# Side-chain replacements in a nanobody against a *Hypsizygus marmoreus* protein

The starting design was a 117-residue nanobody, modelled with its three binding loops (CDRs) against a patch of helix and loop on an amidohydrolase-related domain-containing protein from *Hypsizygus marmoreus*.

Target sequence: MSVKVCGYLVNEEAVLQHGIQMGLGTDGDMYTRSDTMCDSFIDIMGRAGLLGHARWVGVMVKGELRRCIALGNNDPYDYLPMPSREKIDQLKKVLHIEKEPRWYIYA

Starting nanobody: QVQLQESGGGLVEAGGSLRLSCLGSGLISGLRLVGWFRQAPGKEREFVASIFVKTGRTNYADSVKGRFTISRDNAKNTVYLQMSSLKPEDTAVYYCAGIDPRLEMVWGQGTQVTVSS

Co-folded model of the target and the binder:
């Protein structure tokens, strides 16, 4: 059975802009943007109380690789339990998302 | 991978101060974030403070703001947590943690802090 993760697909431009706004990096070439987005993700997780829990992973969506903020999984060898409703709601507020997290196939 | 080792824990009276150190086996400058978490008996591990390695930006849990300060000394490859105005509720095992370039957590073994009334 395929390993699946539950979370949110990443809007890369929104994550980049958050990082720039928070003073965590700059726009630039592909390396600079990726570096800024990594620190931005860490900051977003901290604001939602998910630091040390949520993961930045690859998932397959209609045959394409996408990035996902994973909140939980079904991997019996590296299990990640879903966080509390409170933490999910805080992440939704930080990301300005109203939809619930969804399950995706782990890449 | 960098391994983290805490030191500086101990017994201290309420209102006192204590400085925790987190030393890396490899360069801490190779991590994105270094921080501190704590866990009291019967409770979940909770965030205390963190510092972004690249920018020096810091974050603190509300319960410690104004009392704790996180800092980094690159020459000593060490991150510090200066704790002041300690309260009995600060009693916990304190863990140093880092986030590496692949966004994976690295944890230390923990150091006990006990604040007596």
């Amino acid at each position: 059975m395929s390993v699946k993760v539950c979370g949110y697909l990443v809007n890369e431009e929104a994550v980049l802009q958050h990082g720039i706004q928070m003073g965590l990096g700059t726009d630039g070439d592909m390396y600079t943007r990726s570096d800024t987005m990594c620190d931005s993700f860490i900051d977003i997780m901290g604001r939602a109380g998910l630091l040390g829990h949520a993961r930045w992973v690859g998932v397959m969506v209609k045959g394409e690789l996408r990035r996902c903020i994973a909140l939980g999984n079904n991997d019996p060898y590296d299990y990640l339990p879903m966080p509390s409703r409170e933490k999910i709601d805080q992440l939704k507020k930080v990301l300005h998302i109203e939809k619930e997290p969804r399950w995706y196939i782990y890449a | 991978q960098v391994q983290l080792q805490e030191s500086g824990g101990g017994l201290v009276e309420a209102g006192g101060s204590l400085r925790l150190s987190c030393l890396g086996s490899g360069l801490i400058s190779g991590l994105r974030l270094v921080g501190w978490f704590r866990q009291a008996p019967g409770k979940e591990r909770e965030f205390v403070a963190s510092i972004f390695v690249k920018t020096g930006r810091t974050n603190y849990a509300d319960s410690v703001k104004g009392r704790f300060t996180i800092s980094r000394d690159n020459a000593k490859n060490t991150v510090y947590l200066q704790m002041s105005s300690l309260k009995p509720e600060d009693t916990a095992v304190y863990y140093c943690a880092g986030i590496d370039p692949r966004l994976e957590m690295v944890w230390g073994q923990g150091t006990q802090v006990t604040v007596s009334s």

Residues are numbered sequentially along each chain, not by an antibody scheme. All structures and binding effects here are computed estimates that only experiments could confirm.

The target's helical I42 was surrounded by binder residues R32, L33, F52, I99 and L103. Nearby, the binder's R32 and K54 formed salt bridges with the target's acidic side chains. CDR2 covered the target loop around L24, while CDR3 and framework residues F37 and F47 met the loop around L51. Each replacement below was made in the nanobody.

## L103E

L103, in CDR3, packed against target C38, F41, I42 and W56. Replacing it with glutamate weakened predicted binding. Only the F41 contact survived, suggesting that a charged carboxylate was a poor exchange on this largely nonpolar surface.

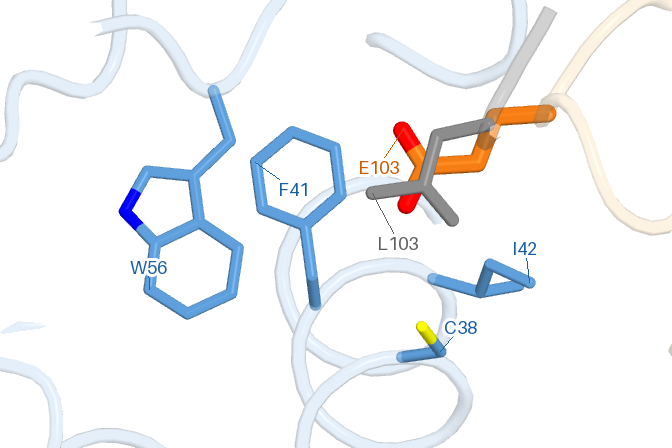
L103E beside target C38, F41, I42 and W56, with the old side chain gray, the new one orange and target residues blue. Only one of the repeated predictions is pictured each time, with dashes for its possible hydrogen bonds; the text counts only contacts that most of the models share.

## K54R

K54, in CDR2, formed a salt bridge with target D35 and a hydrogen bond to the L24 backbone. With arginine, predicted binding was essentially unchanged, and lysine stayed. Arginine preserved the hydrogen bond and moved the salt bridge to D39, so either positive side chain seemed to suit this acidic patch.

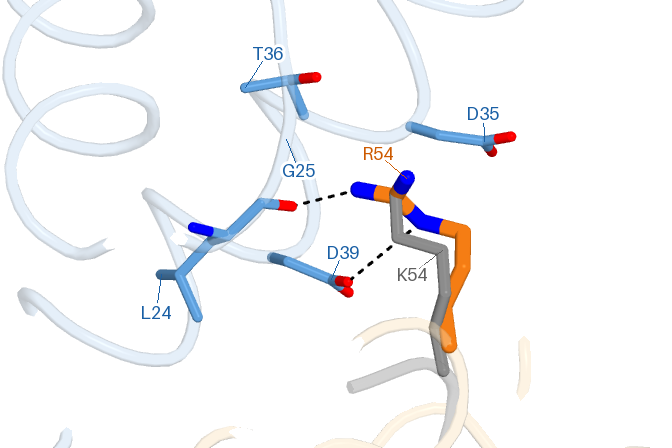
K54R with target L24, D35 and D39.

## F52L

The ring of F52, in CDR2, lay across target L24, D39, I42 and D43. Predicted binding was weaker with leucine, which merely grazed L24 and I42, while binder T55 lost touch with L24. The smaller side chain probably could not span the surface.

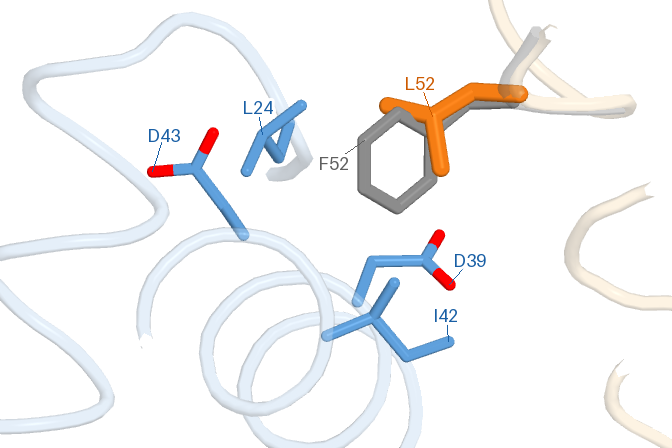
F52L with target L24, D39, I42 and D43.

## T55I

T55, also in CDR2, rested on target L24. Isoleucine made little difference to predicted binding and was not adopted. It packed on the same leucine, and a new salt bridge between binder R57 and target D43 brought no evident benefit.

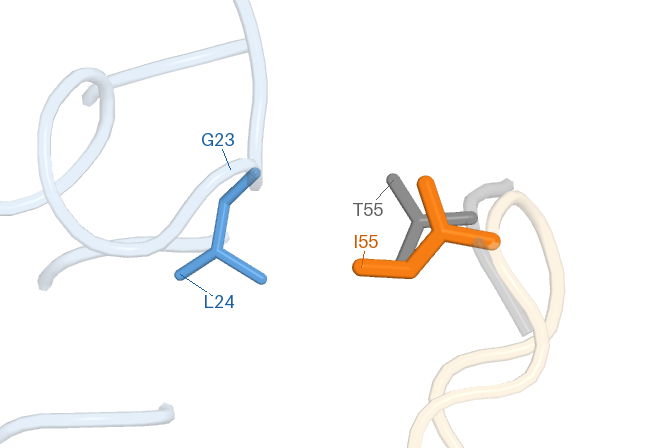
T55I near target G23 and L24.

## L33I and R57W

L33, in CDR1, touched target I42, while R57, in CDR2, packed on L24 and hydrogen-bonded to the M22 backbone. The candidate combining isoleucine and tryptophan had much weaker predicted binding. I33 still met I42 and W57 packed on M22 and L24, but the hydrogen bond and the binder's T55 contact disappeared. This candidate alone could not apportion the loss between the replacements.

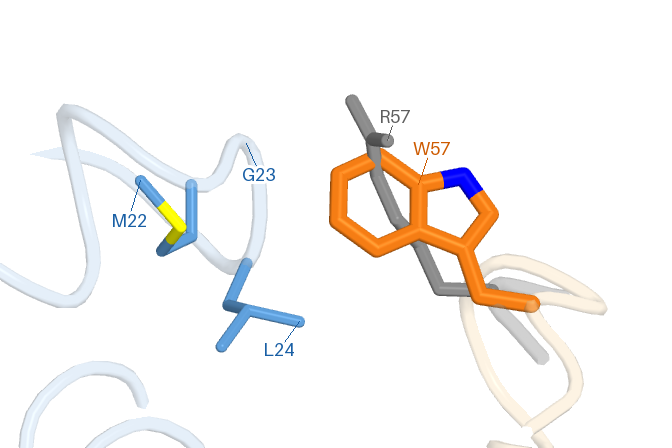
R57W near target M22, G23 and L24.

## F52P and I99L

F52 reached from target L24 to the helix, and I99, in CDR3, packed on I42 and L51. Introducing proline and leucine together weakened predicted binding. The nanobody shifted, placing P52 against target D35 and L99 against C38, F41 and I42. Binder R32 lost its salt bridges to D35 and D39, a plausible cost, although neither replacement could be singled out.

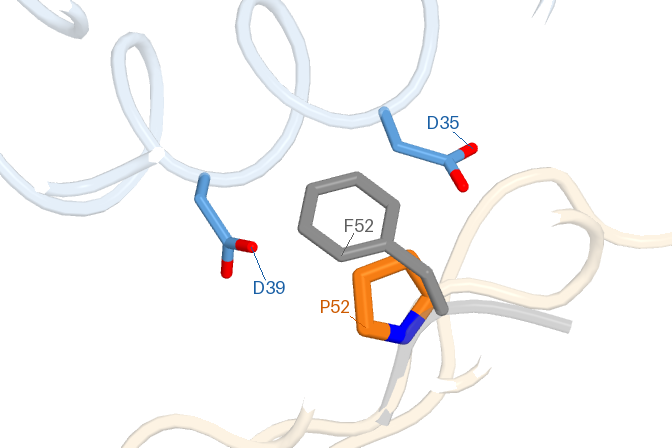
F52P near target D35 and D39, with the old binder superimposed on the new pose.

## I99V

Here I99, lying against target I42 and L51, was shortened to valine. Predicted binding became stronger, and this became the best design so far. Valine retained both partners. Elsewhere, binder R57 exchanged its M22 hydrogen bond for packing on G23, F37 left L51, and L103 left C38. These contacts do not explain the gain, though a smaller side chain may have fitted more comfortably.

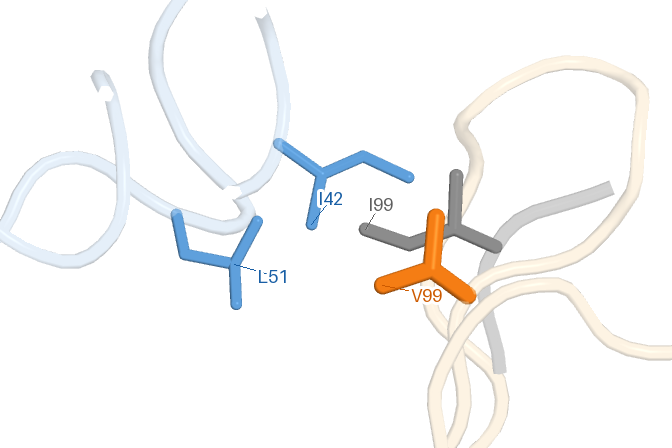
I99V with target I42 and L51.

## K54W

On the I99V background, tryptophan replaced the lysine that engaged target D35 and the L24 backbone. The result was weaker predicted binding. W54 found no stable partner. Since arginine had been tolerated, this position probably needed a flexible, positive hydrogen-bond donor.

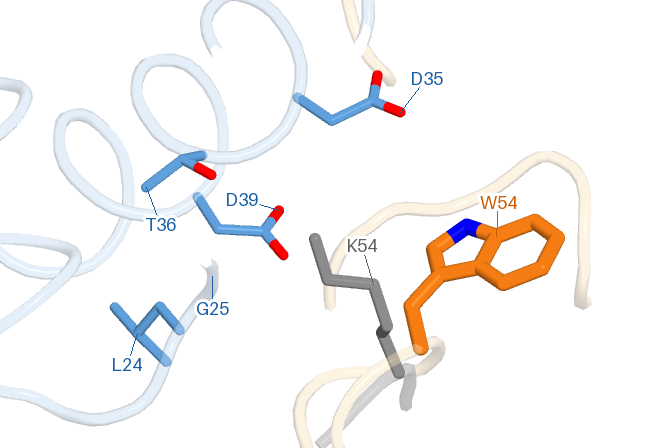
K54W with target L24, D35 and D39.

## L33I and F52L

This candidate changed L33 and F52, which both touched target I42, with F52 also covering L24, D39 and D43. Predicted binding was far weaker, and the nanobody could not be placed reliably. F52L alone had already been unfavorable, and altering another neighbor of I42 may have compounded the damage.

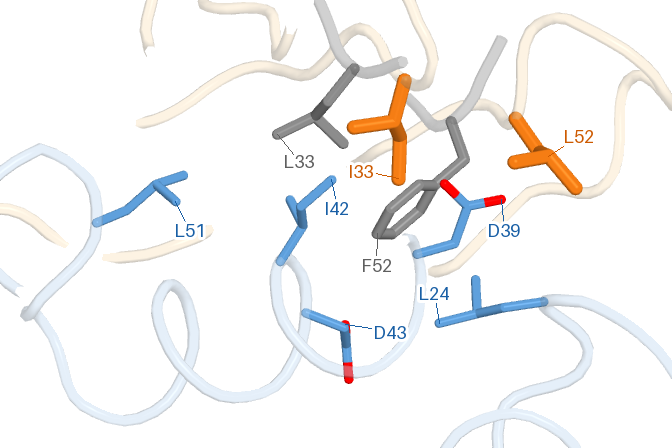
F52L and L33I with target L24, D39, I42, D43 and L51.

## D100T

D100, in CDR3, had no lasting contact with the target. Threonine left predicted binding about level and was not retained. It too stayed clear of the target, which probably explains the indifference, although binder R57 regained its hydrogen bond to M22.

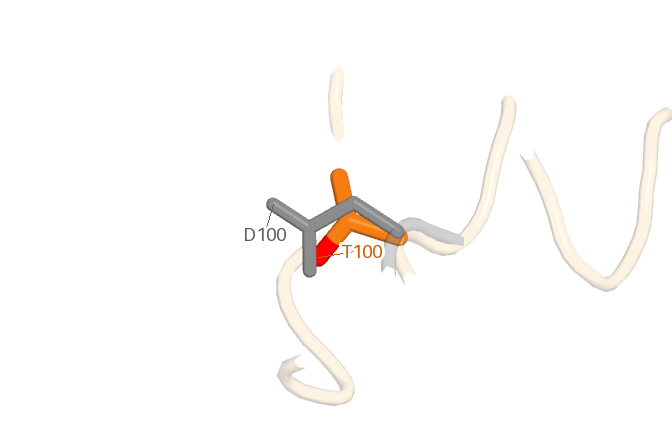
D100T, with no target residue close enough to draw.

## V99D

V99 packed on target I42 and L51. With aspartate in its place, predicted binding was much weaker. No dependable binding arrangement emerged. Burying a charge between hydrophobic side chains would cost hydration without supplying a partner, which was the likely problem.

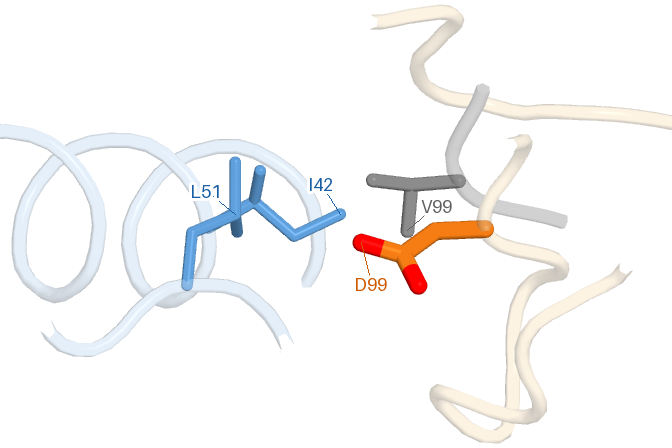
V99D with target I42 and L51.

## V99T

The same valine, against target I42 and L51, was next replaced with the similarly shaped threonine. Predicted binding weakened. T99 held on to I42 but lost L51. Because threonine swaps a methyl for a hydroxyl, the comparison suggested that this site needed nonpolar character as well as small size.

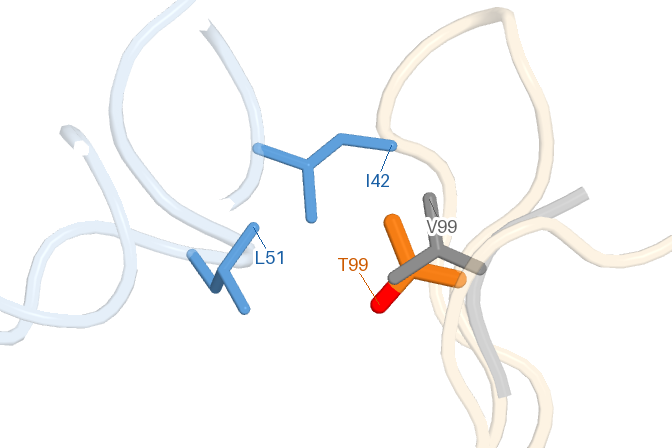
V99T with target I42 and L51.

## F52R

Among F52's target partners were the acidic D39 and D43, alongside L24 and I42. Arginine here gave weaker predicted binding. It packed on L24 and I42, formed a salt bridge with D39 and hydrogen-bonded to that residue's backbone. However, binder T55 and R57 both lost L24. The charge pairing apparently could not make up for the ring and the packing around it.

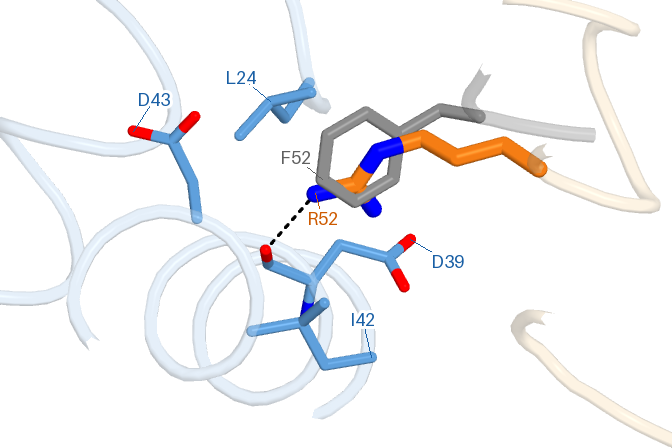
F52R with target L24, D39, I42 and D43.

## R57V

In the best design so far, R57 packed on target G23 and L24. Valine strengthened predicted binding and was carried forward with V99. It touched only L24. A compact hydrophobic group may have covered that leucine at less cost than immobilizing a long, charged arginine.

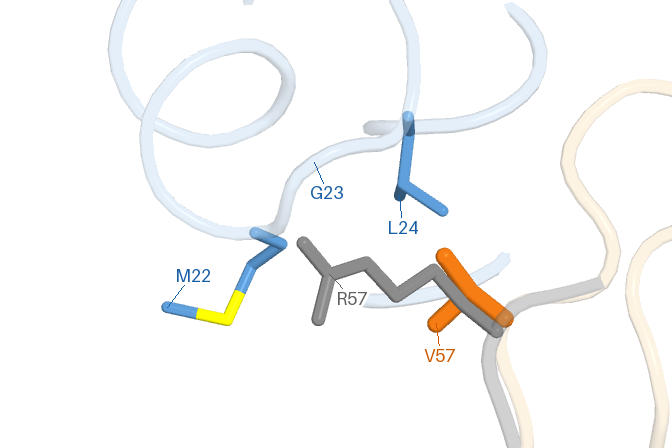
R57V near target M22, G23 and L24.

## G30S

G30, in CDR1, made no persistent target contact. Predicted binding was much the same with serine, so glycine remained. Serine found no partner either, consistent with a position outside the interface.

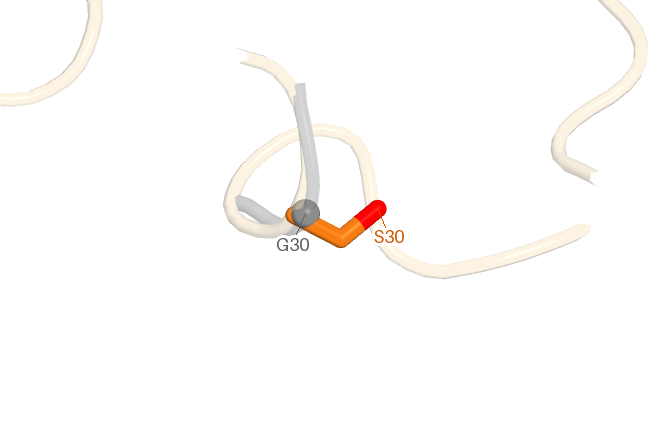
G30S, with no target residue close enough to draw.

## L33I

L33, which packed on target I42, was now replaced on its own. Isoleucine weakened predicted binding. It still touched I42, so the contacts offer no explanation, but branching nearer the backbone may have worsened the fit. This replacement may therefore have contributed to the losses in the earlier pairs containing it.

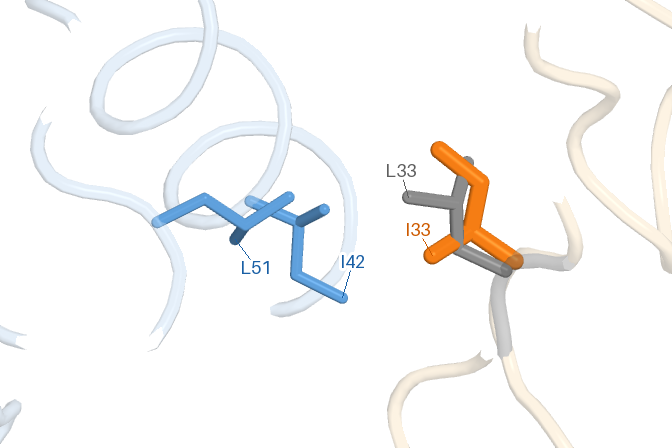
L33I with target I42 and L51.

## T58I and L103N

T58, in CDR2, had no regular target contact, whereas L103 packed on F41, I42 and W56. With isoleucine and asparagine respectively, predicted binding was stronger, and both joined the best design so far.

I58 remained out of contact. N103 packed on target F41, M45 and L51 and hydrogen-bonded to the backbone of L50, G52 and A54, including a backbone-to-backbone bond with G52. Binder L33 gained L51, while R32 lost its hydrogen bond to the D35 backbone. A short, neutral amide can both donate and accept hydrogen bonds, which may explain why it engaged this loop when glutamate had not. Neither replacement was tested alone, however, so the gain belongs to the pair.

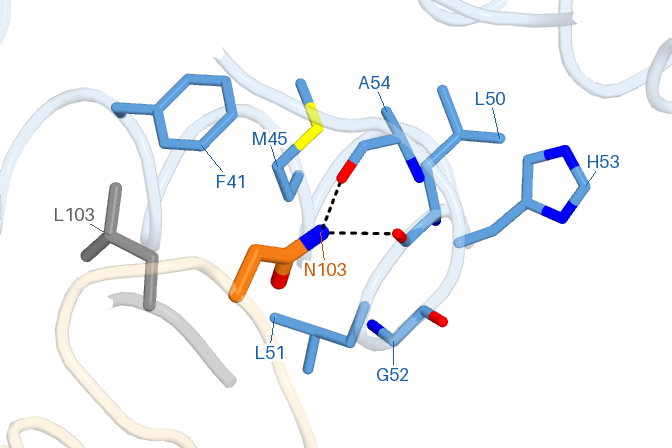
L103N with target F41, M45 and the loop from L50 to A54.

## F52N

F52 still covered target L24, D39, I42 and D43. Changing it to asparagine left predicted binding far weaker. N52 touched L24 and hydrogen-bonded to D39, but lost I42 and D43. New polar links from binder K54 to D39 and N59 to D43 did not compensate, again suggesting that the ring's broad packing mattered most.

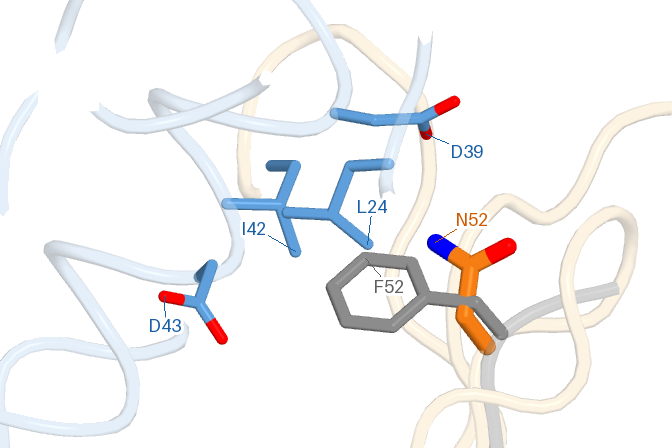
F52N with target L24, D39, I42 and D43.

## The resulting design

The best design overall carried R57V, T58I, I99V and L103N. Its predicted binding was much stronger than that of the starting design, and its interface was modelled with confidence.

Final nanobody: QVQLQESGGGLVEAGGSLRLSCLGSGLISGLRLVGWFRQAPGKEREFVASIFVKTGVINYADSVKGRFTISRDNAKNTVYLQMSSLKPEDTAVYYCAGVDPRNEMVWGQGTQVTVSS

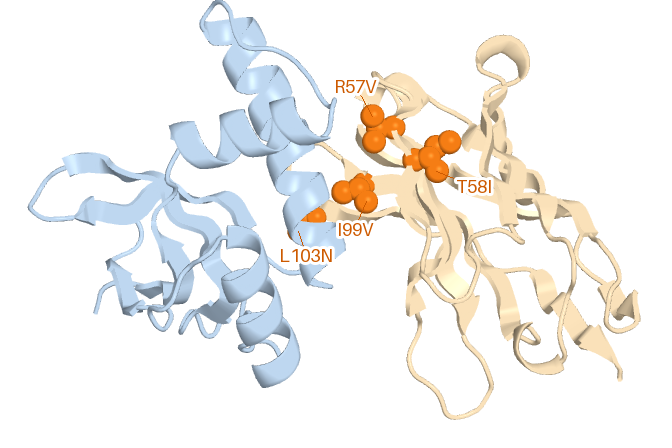
The final complex, with the target pale blue, the binder pale orange and the changed side chains as orange spheres.

## What the target wants from a binder

The predictions favor close hydrophobic packing around target L24, I42 and L51. In the binder, this means phenylalanine at 52, leucine at 33, and compact valines at 57 and 99, supported by T55 and M105. Beside that core, they favor positive charge facing target D35 and D39, supplied by R32, which was never varied, and by lysine or arginine at 54. They also favor N103, hydrogen-bonded to the target's L50–A54 backbone, at least in combination with I58.

The predictions argue against losing the ring at 52, even for new polar bonds, and against isoleucine at 33, tryptophan at 54, polar or charged residues at 99, and glutamate at 103. The replacements tried at binder positions 30, 55 and 100 offered little either way.